The target is a translation initiation factor from the Terrabacteria group, possibly a single domain of it.

Target sequence: MKRSRWTDRRVVYSTDPEPEPPCPTCGQRPCVCQASSPPPSEQTVRIGIERKHRRGKTVTVISGLRLPVAELRQLGKSLRRLCGAGGTVKKGVIEVQGDHRERIAQTLRERGYRVKVIQS

Starting nanobody, numbered sequentially along the chain: QVQLVESGGGLVQSGDSLRLSCTASGRSIYLFSMGWYRQAPGKRRELVADISYSDSTDYADSVKGRFTISRDNTKDTVYLQMNSLKPEDTAVYYCNADNFLEEENYWGKGTQVTVSS

Predicted complex (target, then binder):
Amino acid sequence: MKRSRWTDRRVVYSTDPEPEPPCPTCGQRPCVCQASSPPPSEQTVRIGIERKHRRGKTVTVISGLRLPVAELRQLGKSLRRLCGAGGTVKKGVIEVQGDHRERIAQTLRERGYRVKVIQS
Amino acid sequence: QVQLVESGGGLVQSGDSLRLSCTASGRSIYLFSMGWYRQAPGKRRELVADISYSDSTDYADSVKGRFTISRDNTKDTVYLQMNSLKPEDTAVYYCNADNFLEEENYWGKGTQVTVSS
């Protein structure tokens, strides 16, 4: 259902001109704590690796998932199990130890997500 | 797109403290890893301290126990608290913001720290 701009005057006046910080709880911009998640086909996920400032260790980092915190944590657990690796979920981002970009990308694509793999 | 402005440098005496600030404008630094680098005359730029988007920190050996990096994402600001300053800490200090997933890397213009003996 399409919203009319005249029936939602607070959105037009109060939020348009200023960028908002990410939500301190879910880490998303915009916040997803109170809204249902969009379907995977409407989410673009970025997957890369980070070695810098991690004492030479490689960590796969997944961002752009627009999910409530509980679902994000469940997905993070599933990806760690899939890869047989440690990791964490912080600030809306999933981390998996090691370079697992392709395996994770395949899995998320199979779940319907749009995935961009960042080459380091 | 992201502008980094350092402040808090100056001339101090050995043993003094200084606090550097780096404020980002244009975009939130929420998913950026932030770092402080320094370059003394005739030397290569070196990492001093960094803090990841997930608040993990790392320090150069020469500053461990004396310097502390922190961040406040609500103010888009990263700090370097420098205690027990030595003449060897004299350098231009640069702020760095890195978001490798968006392939973005930014540097500030630097702020001079001079420590007299």
């Amino acid at each position: 259902m399409k919203r009319s701009r005249w029936t939602d005057r607070r959105v037009v006046y109060s939020t348009d001109p200023e960028p908002e910080p990410p939500c301190p709880t879910c880490g998303q911009r915009p916040c997803v704590c109170q809204a249902s998640s969009p379907p995977p086909s409407e989410q673009t996920v970025r997957i890369g690796i980070e070695r810098k400032h991690r004492r030479g260790k490689t960590v796969t980092v997944i961002s752009g998932l627009r999910l409530p915190v509980a679902e994000l944590r469940q997905l993070g657990k599933s990806l760690r199990r899939l890869c047989g690796a440690g990791g964490t979920v912080k600030k809306g981002v999933i981390e998996v130890q090691g370079d697992h970009r392709e395996r994770i990308a395949q899995t998320l694509r199979e779940r319907g997500y749009r995935v961009k793999v960042i080459q380091s | 797109q992201v502008q980094l402005v350092e402040s808090g440098g100056g001339l101090v005496q050995s043993g003094d403290s200084l606090r550097l600030s780096c404020t980002a404008s244009g975009r939130s630094i929420y998913l950026f890893s932030m770092g402080w680098y320094r370059q003394a005359p005739g030397k290569r730029r070196e990492l001093v301290a960094d803090i990841s988007y997930s608040d993990s920190t790392d320090y150069a050996d020469s500053v461990k126990g004396r310097f502390t990096i922190s961040r406040d994402n609500t103010k888009d600001t990263v700090y370097l608290q420098m205690n027990s300053l030595k003449p060897e800490d004299t350098a231009v200090y640069y702020c760095n913001a890195d978001n490798f997933l968006e392939e973005e890397n930014y540097w500030g213009k630097g702020t001079q720290v001079t420590v007299s003996s």

Every verdict on binding here is computed from predicted structures, and neither has been measured.

## Candidate 1

Does Y53E/E102R carry a predicted binding penalty?

Result: It does, and the start remains the parent sequence. In the parent, CDR2's Tyr53 hydrogen-bonds to target Lys91 through the backbone, rests on Val93 and hydrogen-bonds to Glu95. CDR3's Glu102 forms a salt bridge with target Arg46. The variant has no reliable pose, perhaps because both changes bring like charges together.

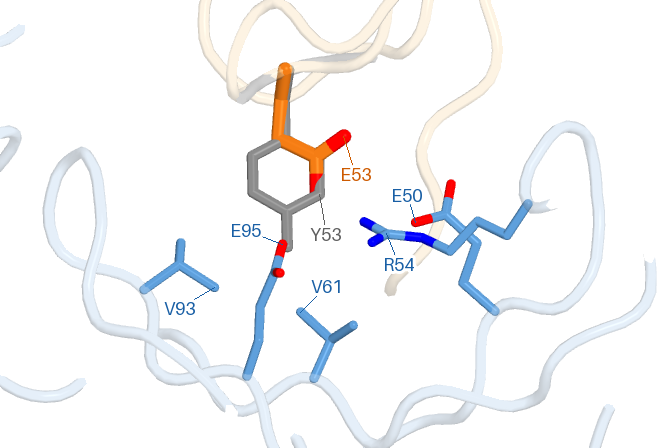
Y53E laid onto the earlier pose near target Val93 and Glu95, with the old side chain gray, the new one orange and target residues blue. Each close-up shows one of several predicted models, with close polar atoms joined by dashes; the text goes by what most predictions agree on, which may be fewer bonds.

## Candidate 2

Is L31M/T57L/E102W expected to bind more tightly or more loosely than the parent sequence?

Result: More tightly, so it becomes the parent. Trp102 packs against target Arg46 and hydrogen-bonds to Ser63. As the pose shifts, binder Glu103 takes over the Arg46 salt bridge, and binder Tyr30 leaves target Gly27. CDR1's Met31, like the leucine before it, only grazes target Lys91 and Val93, while CDR2's Leu57 newly brushes target His53. An aromatic ring plausibly suits arginine's flat, charged end, but the three changes share the credit.

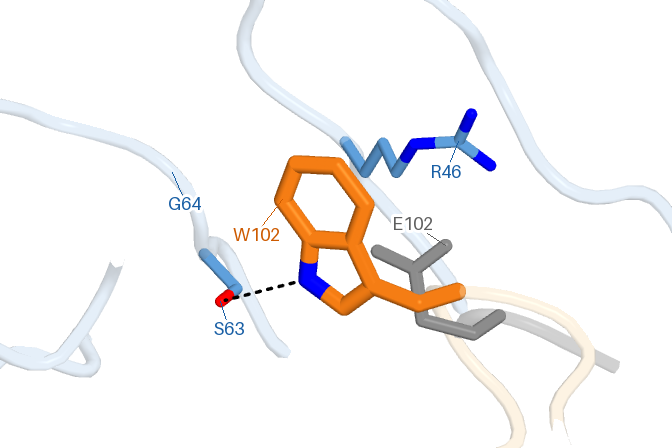
E102W beside target Arg46, Ser63 and Gly64.

## Candidate 3

Would Y30W/F100P improve the binder?

Result: Probably not; it looks far worse and is dropped. The parent's Tyr30 lies against target Pro22 and Lys91, and its CDR3 Phe100 covers the target strands at Gly48, Ile49, Glu50 and Val61. No dependable pose remains. Proline may distort CDR3, or tryptophan may be too bulky.

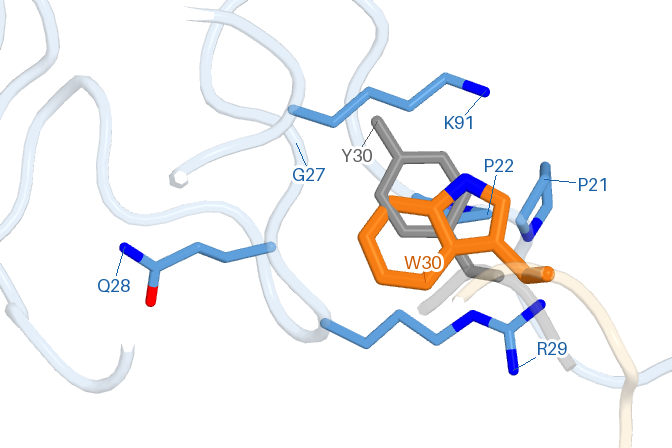
Y30W near target Pro22, Gly27 and Lys91.

## Candidate 4

What does D98Y/W102D/E103D do to predicted affinity?

Result: It lowers it, so the parent stays. In the parent's CDR3, Asp98 just reaches target Lys52, Trp102 meets Arg46 and Ser63, and Glu103 pairs with Arg46. The variant's placement is uncertain. Its short aspartates may supply neither the ring's surface nor glutamate's reach.

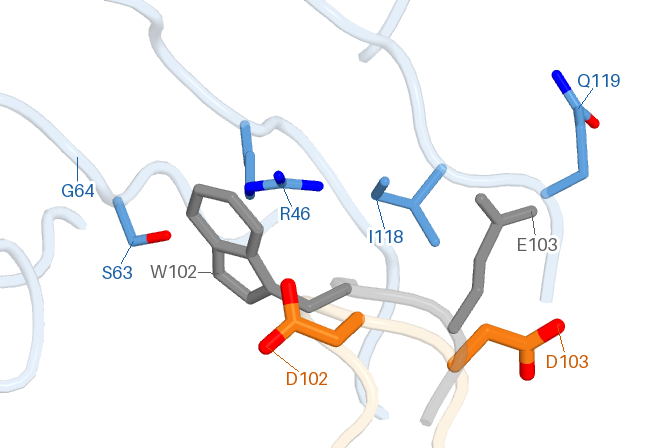
W102D/E103D near target Arg46, Ser63 and Ile118.

## Candidate 5

Is S54T modelled as a stronger or a weaker binder than the parent sequence?

Result: Neither; it is about equivalent and is not kept. CDR2's Ser54 packs on target Lys90 and makes a backbone hydrogen bond to it, while threonine keeps only the packing. The pose shifts, separating binder Asp50 from target His53 and binder Asp55 from target Lys91. These polar links appear dispensable.

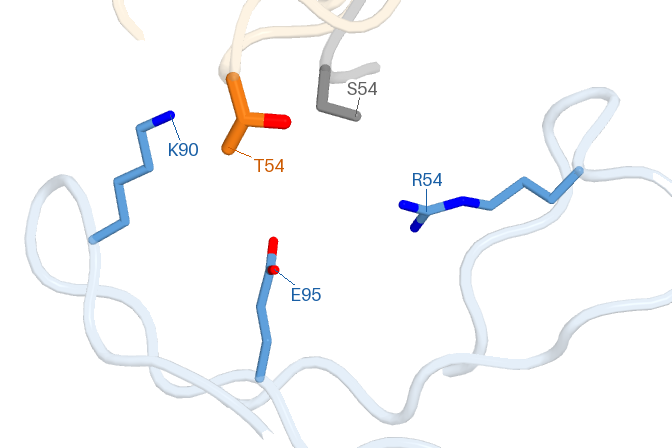
S54T near target Arg54, Lys90 and Glu95.

## Candidate 6

Is there a computed cost to Y30D/S52K/Y53H?

Result: Yes, a large one, and the parent stands. Both tyrosines that flank target Lys91 are replaced, and a long lysine succeeds CDR2's Ser52, which sat against target His53. No convincing pose emerges. Lost aromatic packing and crowding are both possible causes.

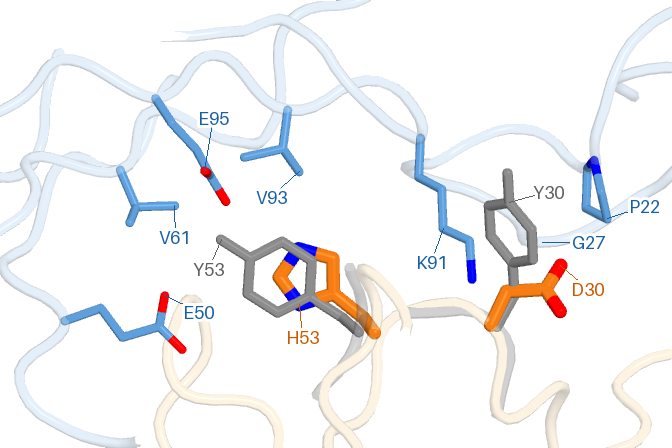
Y53H/Y30D laid onto the earlier pose near target Pro22, Lys91, Val93 and Glu95.

## Candidate 7

Should W102D bind more tightly or more loosely than the parent sequence?

Result: More loosely, by prediction, so Trp102 stays. Its contacts with target Arg46 and Ser63 give way to an uncertain pose. Aspartate might seem a natural partner for arginine, but binder Glu103 already fills that role, and the ring's broad surface seems more useful. This change alone could account for candidate 4's decline.

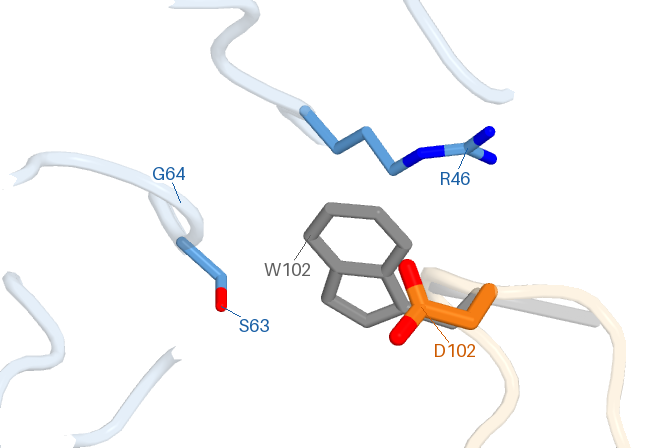
W102D laid onto the earlier pose beside target Arg46, Ser63 and Gly64.

## Candidate 8

Would L101T make a better binder?

Result: Probably yes, and it becomes the parent. CDR3's Leu101 packs against target Arg46, Ile47, Gly48 and Val61. Threonine retains the Val61 contact and a backbone hydrogen bond to Arg46, and adds a hydrogen bond to target Ser63. A compact side chain with a hydroxyl seems to suit this partly polar strand surface. The pose also shifts: binder Leu47 meets target His53, while the bonds from binder Asp50 to His53 and binder Asp55 to target Lys91 disappear.

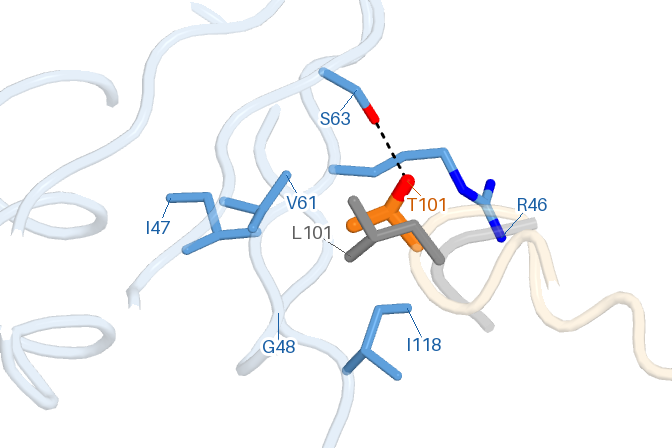
L101T among target Arg46, Ile47, Val61 and Ser63.

## Candidate 9

How does S52N/Y59F/F100L affect expected affinity?

Result: It lowers it sharply, and the changes are discarded. In the parent's CDR2, Ser52 only skims target Glu50, and Tyr59 has no lasting contact. Phe100 covers far more of the target, which makes F100L a suspect, but without a reliable pose or separate changes the cause stays open.

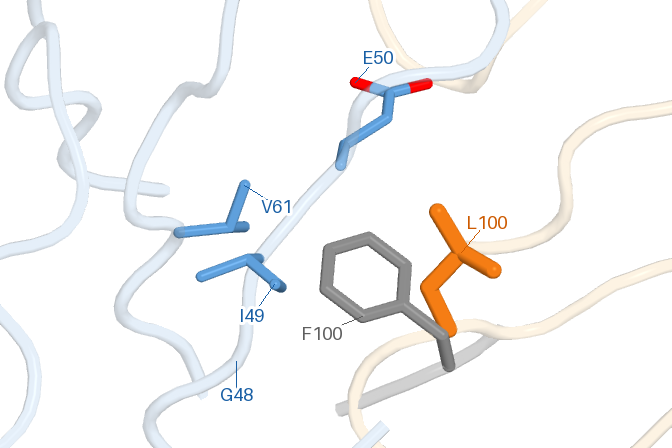
F100L near target Gly48, Ile49, Glu50 and Val61.

## Candidate 10

Which better describes Y30H/Y53F/F100W, a stronger predicted binder or a weaker one?

Result: A much weaker one, so the parent is unchanged. All three positions stay aromatic, yet no trustworthy pose forms. Phe53 lacks the hydroxyl that could bond to target Glu95, His30 offers less surface to target Pro22 and Lys91, and Trp100 may crowd the target strands.

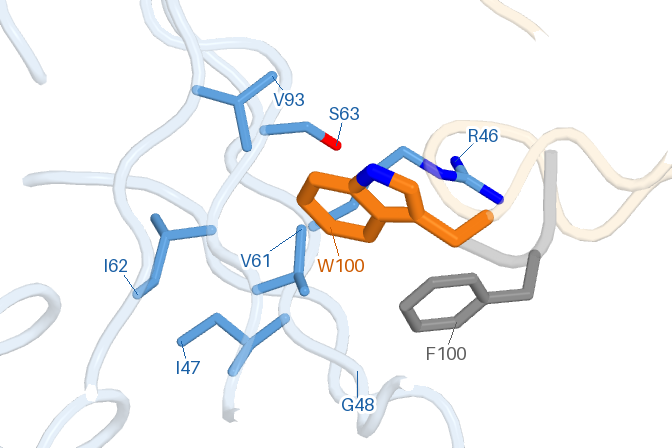
F100W laid onto the earlier pose near target Arg46, Gly48, Val61 and Val93.

## Candidate 11

Does Y30R/Y53S/T101S come with a modelled penalty?

Result: Yes, a heavy one, and it is set aside. The variant cannot be placed with confidence. Arg30 brings positive charge toward target Lys91, Ser53 gives up the ring that lay on target Val93, and Ser101 lacks a methyl group that may pack on target Val61. Any of these could contribute.

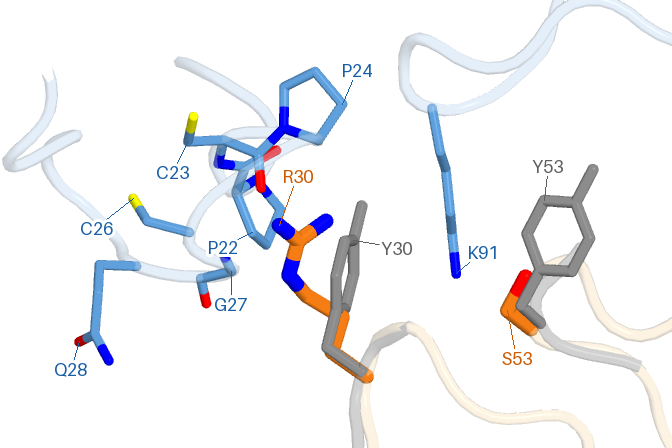
Y53S/Y30R laid onto the earlier pose near target Pro22, Pro24, Gly27 and Lys91.

## Candidate 12

Is Y30H predicted to hold the target more tightly or more loosely?

Result: More loosely, so Tyr30 stays. The pose shifts, and histidine settles on target Asp16 and Pro17 instead of Pro22 and Lys91. Binder Met31 also loses its packing on target Pro24. Tyrosine's larger, less polar ring probably anchors CDR1 better against proline and the lysine's hydrocarbon stem.

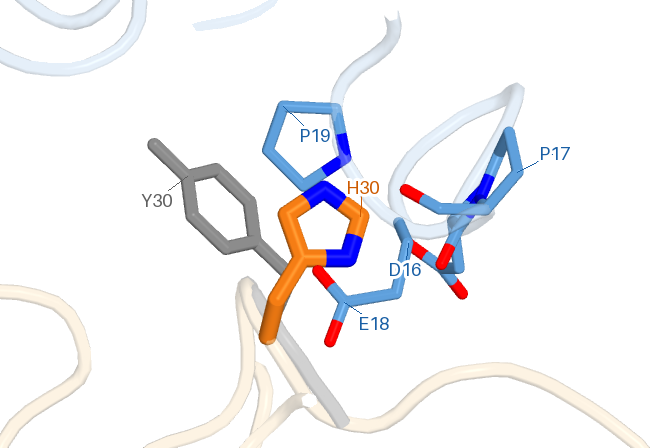
Y30H near target Asp16 and Pro17, with the old binder laid onto the new pose.

## Candidate 13

Would S28N help the binder?

Result: Probably not; it looks about the same, and the parent stays. CDR1's Ser28 grazes target Gly27, and asparagine reaches that residue's backbone with a hydrogen bond. Meanwhile binder Leu47 leaves target His53. A hydrogen bond to a loop may gain little when water can satisfy the same groups.

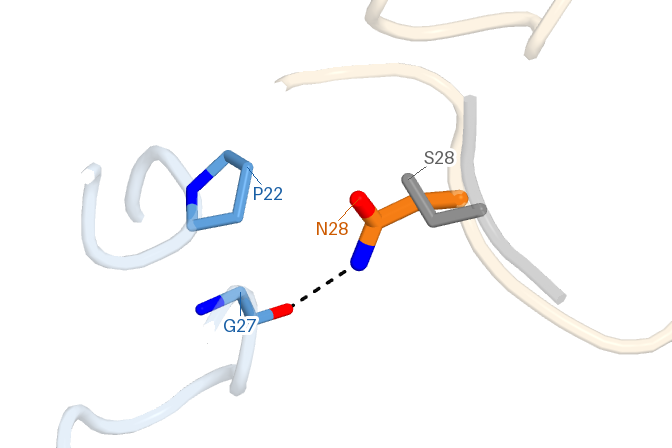
S28N beside target Pro22 and Gly27.

## Candidate 14

What happens to computed affinity with Y30F/M31F/T101F?

Result: It falls steeply, and none of the changes is kept. Phe30 loses tyrosine's hydroxyl, Phe31 replaces a flexible methionine beside target Pro24 and Lys91, and Phe101 cannot make threonine's side-chain hydrogen bond to target Ser63. With no dependable pose, crowding by the added rings is only a guess.

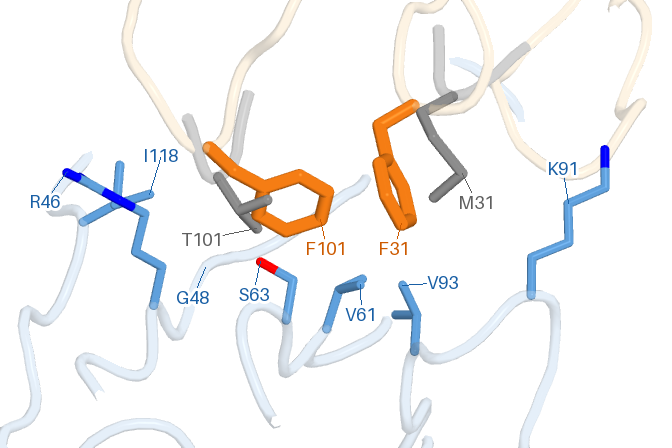
T101F/M31F near target Val61, Ser63, Lys91 and Val93.

## Candidate 15

Is S28N/F100I expected to be a stronger or a weaker binder than the parent sequence?

Result: A stronger one, and it becomes the parent. Asn28 now has no lasting contact. Ile100 keeps phenylalanine's packing on target Ile49 and Glu50 but gives up Gly48 and Val61. Binder Tyr53 gains packing on target Lys91, and binder Thr101 on target Arg46, while binder Met31 leaves target Pro24. Since S28N alone made little difference, F100I is the likelier cause, though it is never tried alone. The smaller, branched side chain may let its neighbours sit closer.

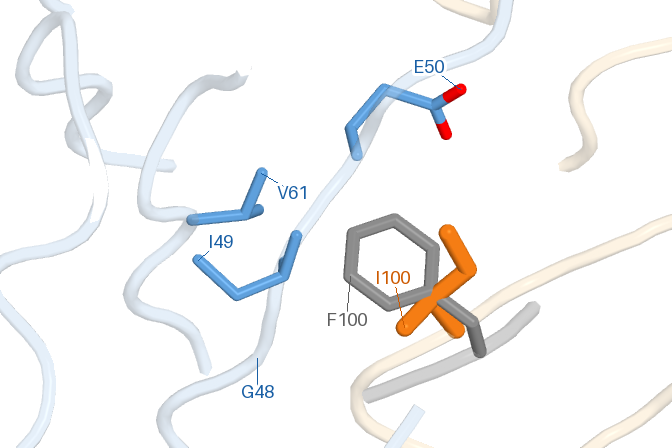
F100I near target Gly48, Ile49, Glu50 and Val61.

## Candidate 16

Is any predicted penalty attached to Y53N/T101Q/W102Y?

Result: Yes, a severe one, and the parent is retained. Asn53 removes the ring from target Lys91 and Val93, Gln101 lengthens a residue that fits against target Arg46, Val61 and Ser63, and Tyr102 offers Arg46 a smaller ring. No reliable pose is found, and the three effects cannot be separated.

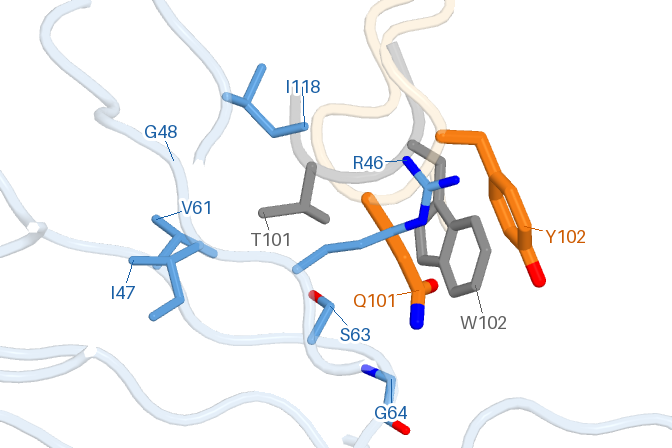
T101Q/W102Y laid onto the earlier pose near target Arg46, Val61 and Ser63.

## What the target wants

The best design is candidate 15, carrying S28N/L31M/T57L/F100I/L101T/E102W. It is predicted to bind far better than the start, with a moderately confident interface.

Final sequence: QVQLVESGGGLVQSGDSLRLSCTASGRNIYMFSMGWYRQAPGKRRELVADISYSDSLDYADSVKGRFTISRDNTKDTVYLQMNSLKPEDTAVYYCNADNITWEENYWGKGTQVTVSS

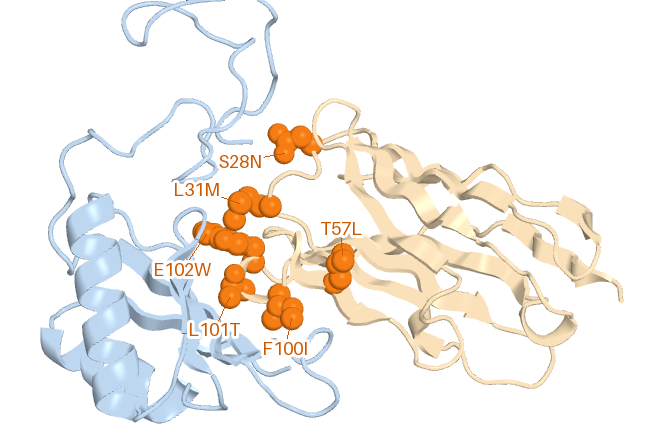
The whole final complex, with the target pale blue, the binder pale orange and side chains that differ from the start as orange spheres.

The predictions favor a CDR3 fitted to the target's strands. That means a compact, branched hydrophobe at binder position 100 against target Ile49 and Glu50, and threonine at 101 to bond with target Arg46 and Ser63. They also favor tryptophan at 102 lying on Arg46, with binder Glu103 pairing with target Arg46 and Lys116.

Around target Lys91, they favor keeping both binder tyrosines. Tyr30 also packs on target Pro22, and Tyr53 reaches target Val93 and Glu95, although Tyr53 is only ever replaced alongside other changes. Binder Asp50 and Asp98 pair with target Lys52, and binder Asp61 with target Arg55, but these bridges are not tested individually. Binder positions 28 and 54 tolerate the small polar swaps tried.

The clearest things to avoid are histidine at binder position 30 and aspartate at 102, each predicted to weaken binding alone. Proline, leucine or tryptophan at 100, and serine, glutamine or phenylalanine at 101, are also disfavored, with less certainty because each comes with other changes.